Nanobody substitutions against a RelE/ParE family toxin

The site on this type II toxin-antitoxin system RelE/ParE family toxin from Zoogloeaceae posed a problem of mixed chemistry. Hydrophobic side chains on helices and strands lay among acids and arginines, so a binder had to cover greasy surface while accommodating charges of both signs. All structures here were modeled, and every effect on binding is a prediction drawn from them rather than a measurement.

Target sequence: MSTRVAVRITRNFERNLDEIETFLTHADVPDAFDRLLDELSEQVIPTLERHPDIGRDYLMRPTDSIEAQLKREAVIGLLNARDDSGNIREYVLKHYLILYLWLPESLHLLAIRHQRQLAFDLGRADPAS

Starting nanobody: QVQLQESGGGLVQAGGSLRLSCVASGRTISFAEMVWFRQAPGKERKFVAAIIVKYTSYAESVKGRFTISRDNAKNTVHLQMNSLKPEDTAVYYCHSDGSYDDPDYWGKGTQVTVSS

The predicted pose of the binder on its target:
Amino acid sequence: MSTRVAVRITRNFERNLDEIETFLTHADVPDAFDRLLDELSEQVIPTLERHPDIGRDYLMRPTDSIEAQLKREAVIGLLNARDDSGNIREYVLKHYLILYLWLPESLHLLAIRHQRQLAFDLGRADPAS
Amino acid sequence: QVQLQESGGGLVQAGGSLRLSCVASGRTISFAEMVWFRQAPGKERKFVAAIIVKYTSYAESVKGRFTISRDNAKNTVHLQMNSLKPEDTAVYYCHSDGSYDDPDYWGKGTQVTVSS
Repeated sequence: MSTRVAVRITRNFERNLDEIETFLTHADVPDAFDRLLDELSEQVIPTLERHPDIGRDYLMRPTDSIEAQLKREAVIGLLNARDDSGNIREYVLKHYLILYLWLPESLHLLAIRHQRQLAFDLGRADPAS
Repeated sequence: QVQLQESGGGLVQAGGSLRLSCVASGRTISFAEMVWFRQAPGKERKFVAAIIVKYTSYAESVKGRFTISRDNAKNTVHLQMNSLKPEDTAVYYCHSDGSYDDPDYWGKGTQVTVSS
């Protein structure tokens, strides 16, 4: 029986979505952004609520770039500093990869990138203003 | 700073309709998880409806009668409330759920009173 978790969207994930929207508008394919939002709402969020373990382990995957390795190390450092024992996983879409943090009662969408990017953009930690 | 401001409450007869609005300032809420709660006098605050991106969920007691929606151009979340019952009488609160990198935010509430 699946356990349902609360799926949350982080400020960084929102920032990533804004950047993707800007990119797709500049590339003259704004309809692609609406399709991404439909995928998030109709597929990703409902699936992760029921099957938070469906994504692939992010921290155990090999990396192909220095940038990717630095971002992974930053995530590990953040988890250690917060004394969190959550799982970092990657949900794969046709054109995007989604990084999420799975905790016992919640799941946080951390970052999203287009598959042509080398690493997730996790930004600097910066509180909402 | 982030602020949430509810509006649209009032007095309405049973069977009537109201449309609540929650305007956010200090951040964009185009994709954020936004939640409506309600609190009747002397009772605990209860979940009513939530929206995350376009995905919605509802408390069983309001399914089919209430609809949550988001207007990104106005940075606003709405709660359309139809077929209102006296049991729906409460202060309705807009809430932005916290996440790993974002604290919770609450509005000050708007009163809804449904008379027989």

Residues are numbered sequentially along each chain, without an antibody numbering scheme. Each step was compared with the reference, the best design up to that point, initially the starting nanobody.

1. D102K replaced a CDR3 aspartate that lay against the target's Arg11 and formed a salt bridge with it. The calculation strongly disfavored the substitution, and it was dropped. No reliable complex emerged, plausibly because an attraction to the arginine had become a repulsion.

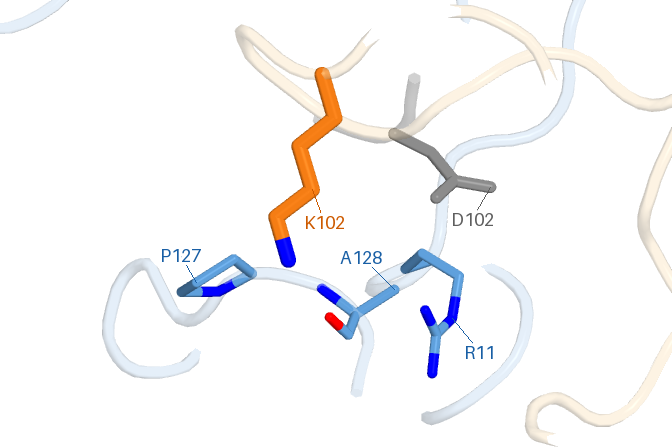
D102K laid onto the earlier pose near target Arg11, with the old side chain gray, the new one orange and target residues blue. These views use one predicted model apiece and draw its polar contacts as dashes; the text goes by what most predictions agree on, which may be fewer bonds.

2. R27Q+D101I altered CDR1 and CDR3. Arg27 had paired with target Glu14 while resting against the like-charged Arg11, and Asp101 had touched target Thr10 and Arg11 and hydrogen-bonded to the backbone of Arg11 and Asn12. Predicted binding was greatly reduced, so the reference stood. The variant could not be placed with confidence. Either loss could have mattered, since glutamine lacks the charge and isoleucine's side chain cannot accept hydrogen bonds.

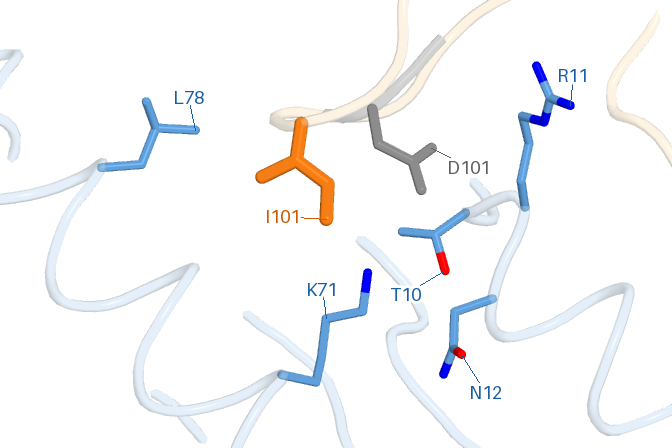
D101I beside target Thr10, Arg11 and Asn12.

3. D97A shortened a CDR3 residue that rested on target Arg8. This was a predicted gain, and the variant became the reference. Alanine touched the same arginine, so the contacts did not explain the result. Perhaps the aspartate, which had formed no salt bridge there, paid a desolvation cost for little return.

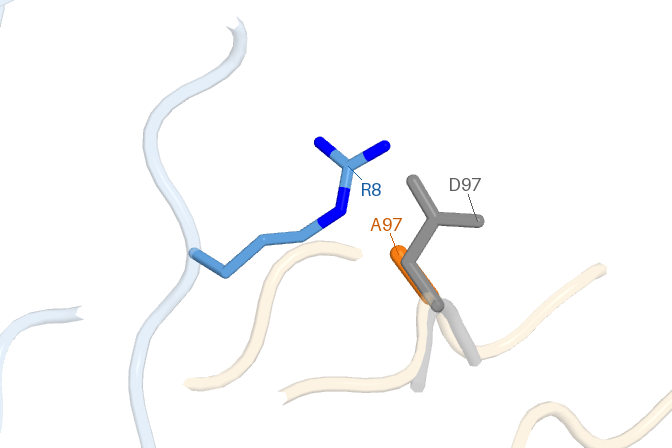
D97A beside target Arg8.

4. K54L+Y100P changed CDR2 and CDR3. Lys54 had lain along target Leu37, paired with Asp38 and made a backbone hydrogen bond to Ser41. Tyr100 had nestled among target Leu78, Leu101 and Leu110, with hydrogen bonds to Arg82, Asp84 and His108. The pair was far inferior by the score and was discarded. No dependable pose remained. Leucine cannot form a salt bridge, and proline lacks both an aromatic ring and a backbone NH, so either could have been responsible.

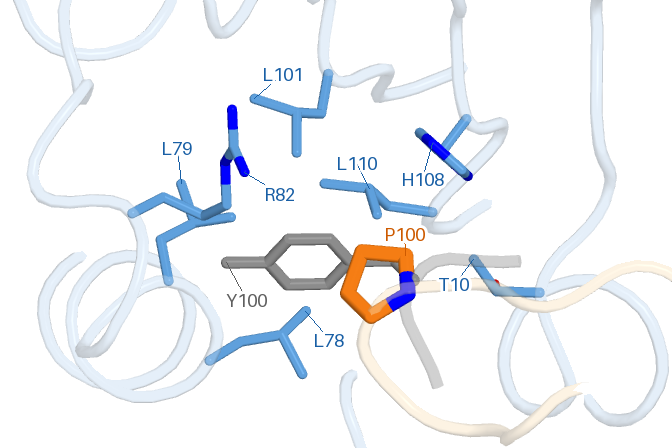
Y100P near target Leu78, Arg82, Leu101 and His108.

5. S99D replaced a CDR3 serine that touched target Thr10 and hydrogen-bonded to the backbone of Ile9. The variant was predicted to bind worse and was set aside. Aspartate still touched Thr10 but bonded to the backbone of Arg11 instead. Binder Tyr55 gained a backbone hydrogen bond to target Ser41, while Gly98 lost its bond to Arg8, and Ile52 and Val53 lost contact with Val7 and Ile45, respectively. The small hydroxyl probably seated the loop better against the target's strand.

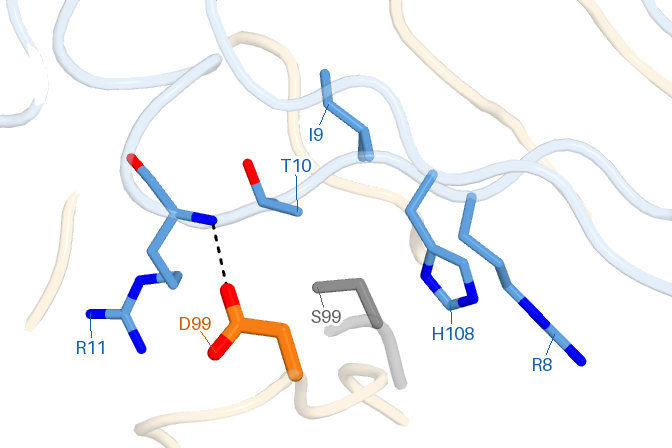
S99D among target Arg8, Ile9, Thr10 and Arg11.

6. F31Y+S57N changed a CDR1 phenylalanine packed against target Glu14, Leu17, Phe33 and Leu37, and a CDR2 serine with no persistent contact. The calculation favored the pair, which was carried forward. Tyr31 kept the same neighbors, Asn57 only grazed target Arg4 and Glu49, and binder Lys54 slipped off Leu37. These contacts offered no clear explanation, and neither substitution could be credited alone.

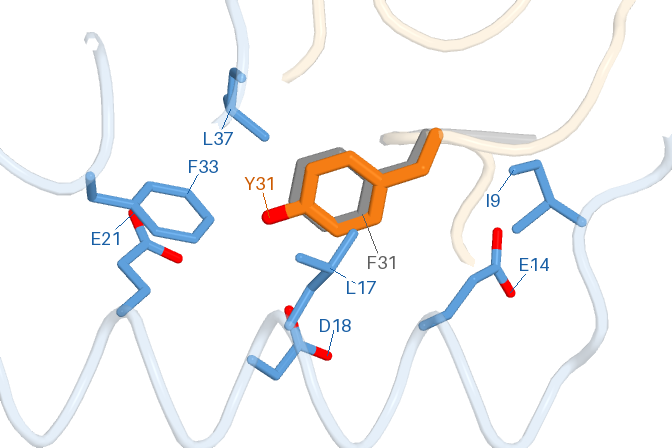
F31Y among target Glu14, Leu17, Phe33 and Leu37.

7. K54R exchanged the CDR2 lysine, then paired with target Asp38 and backbone-bonded to Ser41, for another base. Predicted binding was essentially unchanged, and the reference kept its lysine. Arginine preserved those interactions and also reached target Asp34 and Leu37. On this exposed helix, the cost of displacing water may have offset the added pairing.

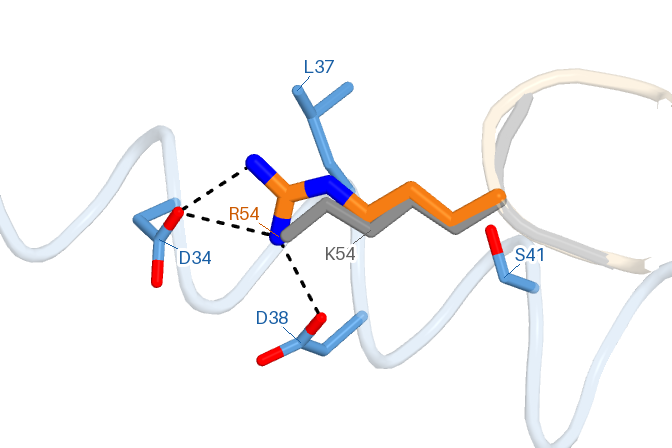
K54R beside target Asp34, Leu37, Asp38 and Ser41.

8. T28R+D102S replaced a CDR1 threonine that merely brushed target Glu14, and the CDR3 aspartate, which in this reference touched Arg11 without a salt bridge. The pair was about level by the score and was not kept. Arg28 formed salt bridges with target Asp18 and Glu21, and Ser102 stayed against Arg11. Either the new ion pairs were worth little or the two substitutions canceled out.

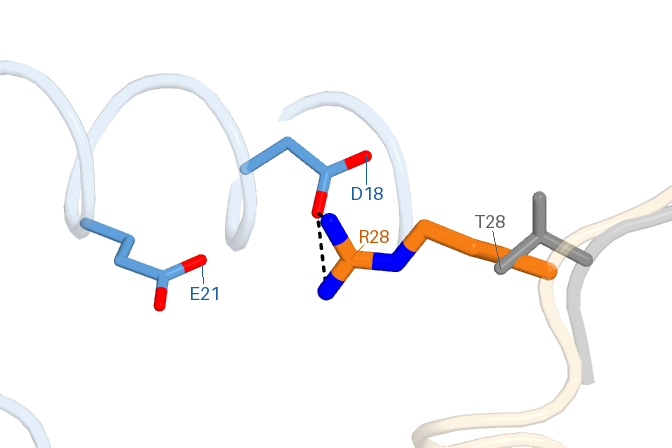
T28R beside target Asp18 and Glu21.

9. E33L+V53I+K54R spanned CDR1 and CDR2. Glu33 had paired with target Arg8, Val53 had touched Leu37 and Ile45, and Lys54 had engaged Asp38 and Ser41. Predicted binding was improved, and this variant became the reference. Leu33 packed against Arg8, Ile53 contacted Ile9, Leu37 and Leu40, and Arg54 repeated its contacts from step 7. Binder Ser99 traded its hydrogen bond to target Ile9 for one to His108, while Ala32 and Tyr100 lost backbone bonds to Glu14 and Arg82, respectively. Because K54R alone had been neutral, better hydrophobic packing at position 33 or 53 was a plausible cause, though neither was tested separately.

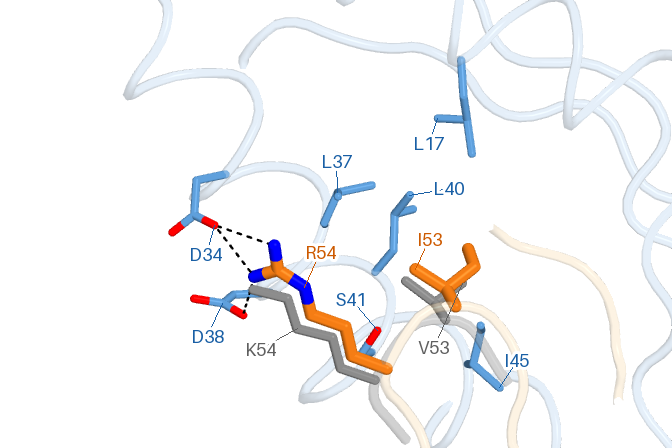
V53I and K54R near target Asp34, Leu37, Asp38 and Leu40.

10. D102S, now alone, replaced the aspartate, which in the new reference again formed a salt bridge with target Arg11. The calculation showed no real preference, so aspartate stayed. Serine kept the contact without the ion pair. This suggested that the loss in step 1 came more from introducing lysine than from removing the acid.

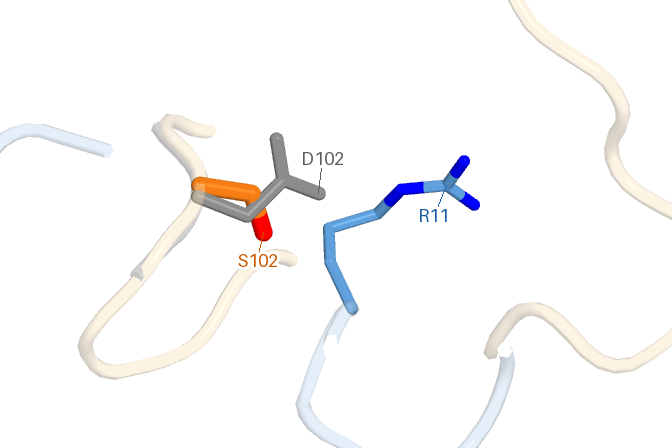
D102S beside target Arg11.

11. I52V+R54H+Y55Q reworked CDR2. Ile52 had packed against target Val7, Ile9 and Ile45, and Arg54 had bridged Asp34 and Asp38. Tyr55 had covered Ser41, Ile45 and Pro46 and hydrogen-bonded to Glu49. The result was a large predicted loss, and the reference stood. Val52 no longer reached Val7, His54 offered a hydrogen bond to Asp38 in place of the salt bridges, and Gln55 only skimmed the tyrosine's patch. Binder Leu33, Ile53 and Ser99 also lost contacts, although Tyr100 gained a backbone bond to target His108. Reduced bulk and charge together probably loosened the fit.

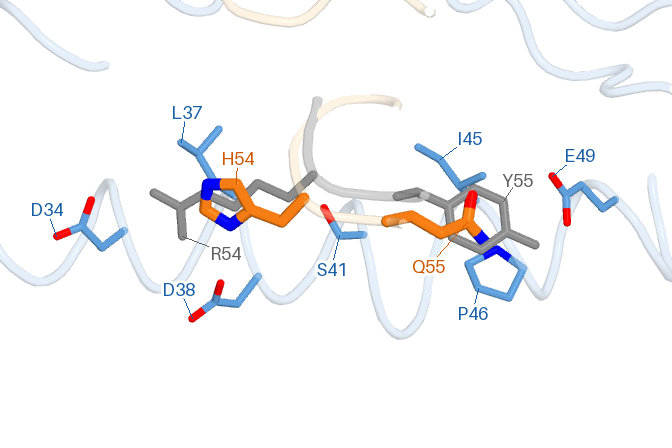
R54H and Y55Q near target Asp34, Asp38, Ile45 and Glu49.

12. R54W replaced the CDR2 arginine that lay along target Leu37 and paired with Asp34 and Asp38. Tryptophan was predicted to bind far worse and was not retained. The modeling found no convincing arrangement. Since lysine and arginine had performed alike, this acidic spot appeared to suit a flexible cation much better than a bulky, neutral ring.

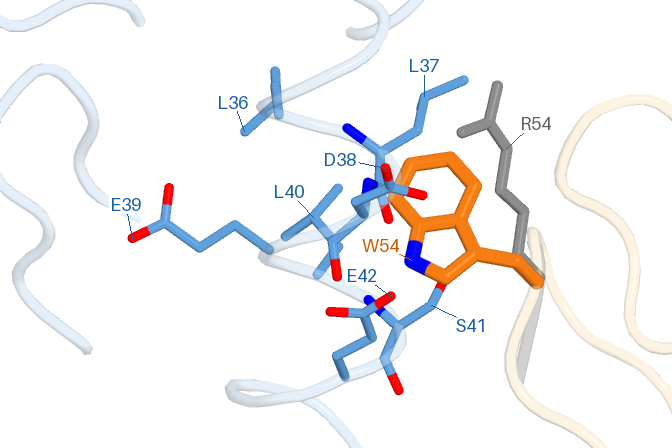
R54W laid onto the earlier pose near target Leu37, Asp38 and Ser41.

13. A32E+I52F enlarged a CDR1 alanine in light contact with target Ile9 and Glu14, and the CDR2 isoleucine fitted against Val7, Ile9 and Ile45. The pair was heavily disfavored by the calculation and was dropped. Its pose was too uncertain to read. Glutamate may have repelled Glu14, or phenylalanine may have overfilled the hydrophobic patch.

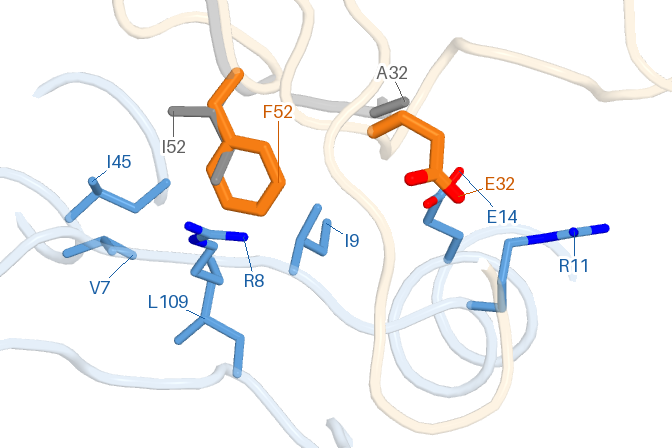
A32E and I52F laid onto the earlier pose near target Val7, Ile9, Glu14 and Ile45.

14. R54Y+Y55M+Y100T replaced the arginine paired with target Asp34 and Asp38, the tyrosine spanning Ser41, Ile45, Pro46 and Glu49, and the CDR3 tyrosine resting on Leu101 and His108. Predicted binding was sharply reduced, leaving the reference in place. No trustworthy complex was obtained. Losing the cation fitted the explanation in step 12, but losing either tyrosine could also have contributed.

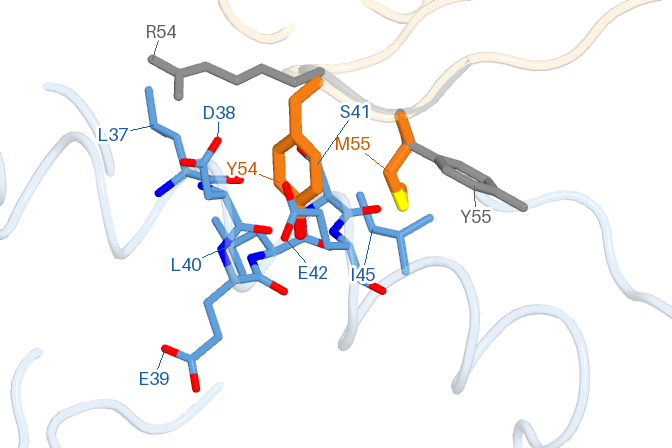
R54Y and Y55M laid onto the earlier pose near target Leu37, Asp38, Ser41 and Ile45.

15. R27Y+T28Y+S99Q changed the CDR1 arginine paired with target Glu14, the threonine grazing that glutamate, and the CDR3 serine that touched Thr10 and bonded to His108. This variant was much inferior by the score and was not adopted. It had no well-defined pose. The lost salt bridge or crowding by the larger side chains could have been the cause.

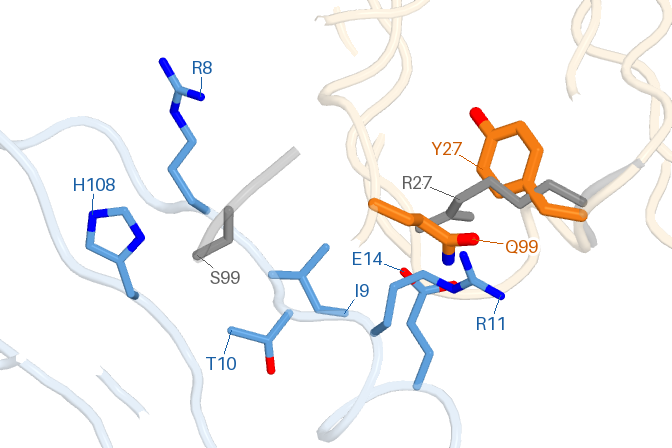
R27Y and S99Q laid onto the earlier pose near target Thr10, Arg11, Glu14 and His108.

The best design overall came from step 9 and carried F31Y+E33L+V53I+K54R+S57N+D97A. It was predicted to bind far better than the starting nanobody, with a confidently modeled interface.

Final nanobody: QVQLQESGGGLVQAGGSLRLSCVASGRTISYALMVWFRQAPGKERKFVAAIIIRYTNYAESVKGRFTISRDNAKNTVHLQMNSLKPEDTAVYYCHSAGSYDDPDYWGKGTQVTVSS

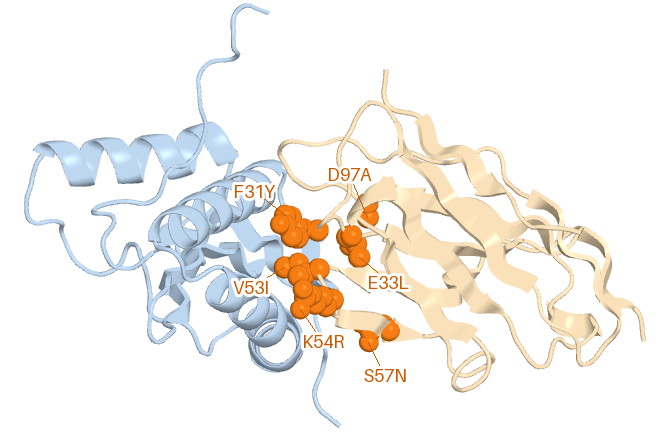
The final complex, with the target pale blue, the binder pale orange and side chains that differ from the start as orange spheres.

For this target, the predictions favored a hydrophobic center with matched polar groups around it. Binder Tyr31, Ile52 and Ile53 covered the surface formed by target Ile9, Leu17, Phe33, Leu37, Leu40 and Ile45. Binder Tyr55 lay over target Pro46 and Glu49, and Tyr100 over Leu101 and His108. Near target Arg8, alanine was preferred to aspartate at binder position 97, and leucine served at 33. The best design also kept Arg27 opposite target Glu14, and Asp101 against the backbone of Arg11 and Asn12. Apart from position 97, these preferences rested on contacts and combined substitutions.

Single substitutions gave firmer guidance. The predictions favored lysine or arginine over tryptophan at binder position 54, facing target Asp34 and Asp38, and serine over aspartate at 99. Position 102, beside target Arg11, accepted aspartate or serine, but lysine was strongly disfavored. Extra salt bridges did not by themselves bring a predicted gain.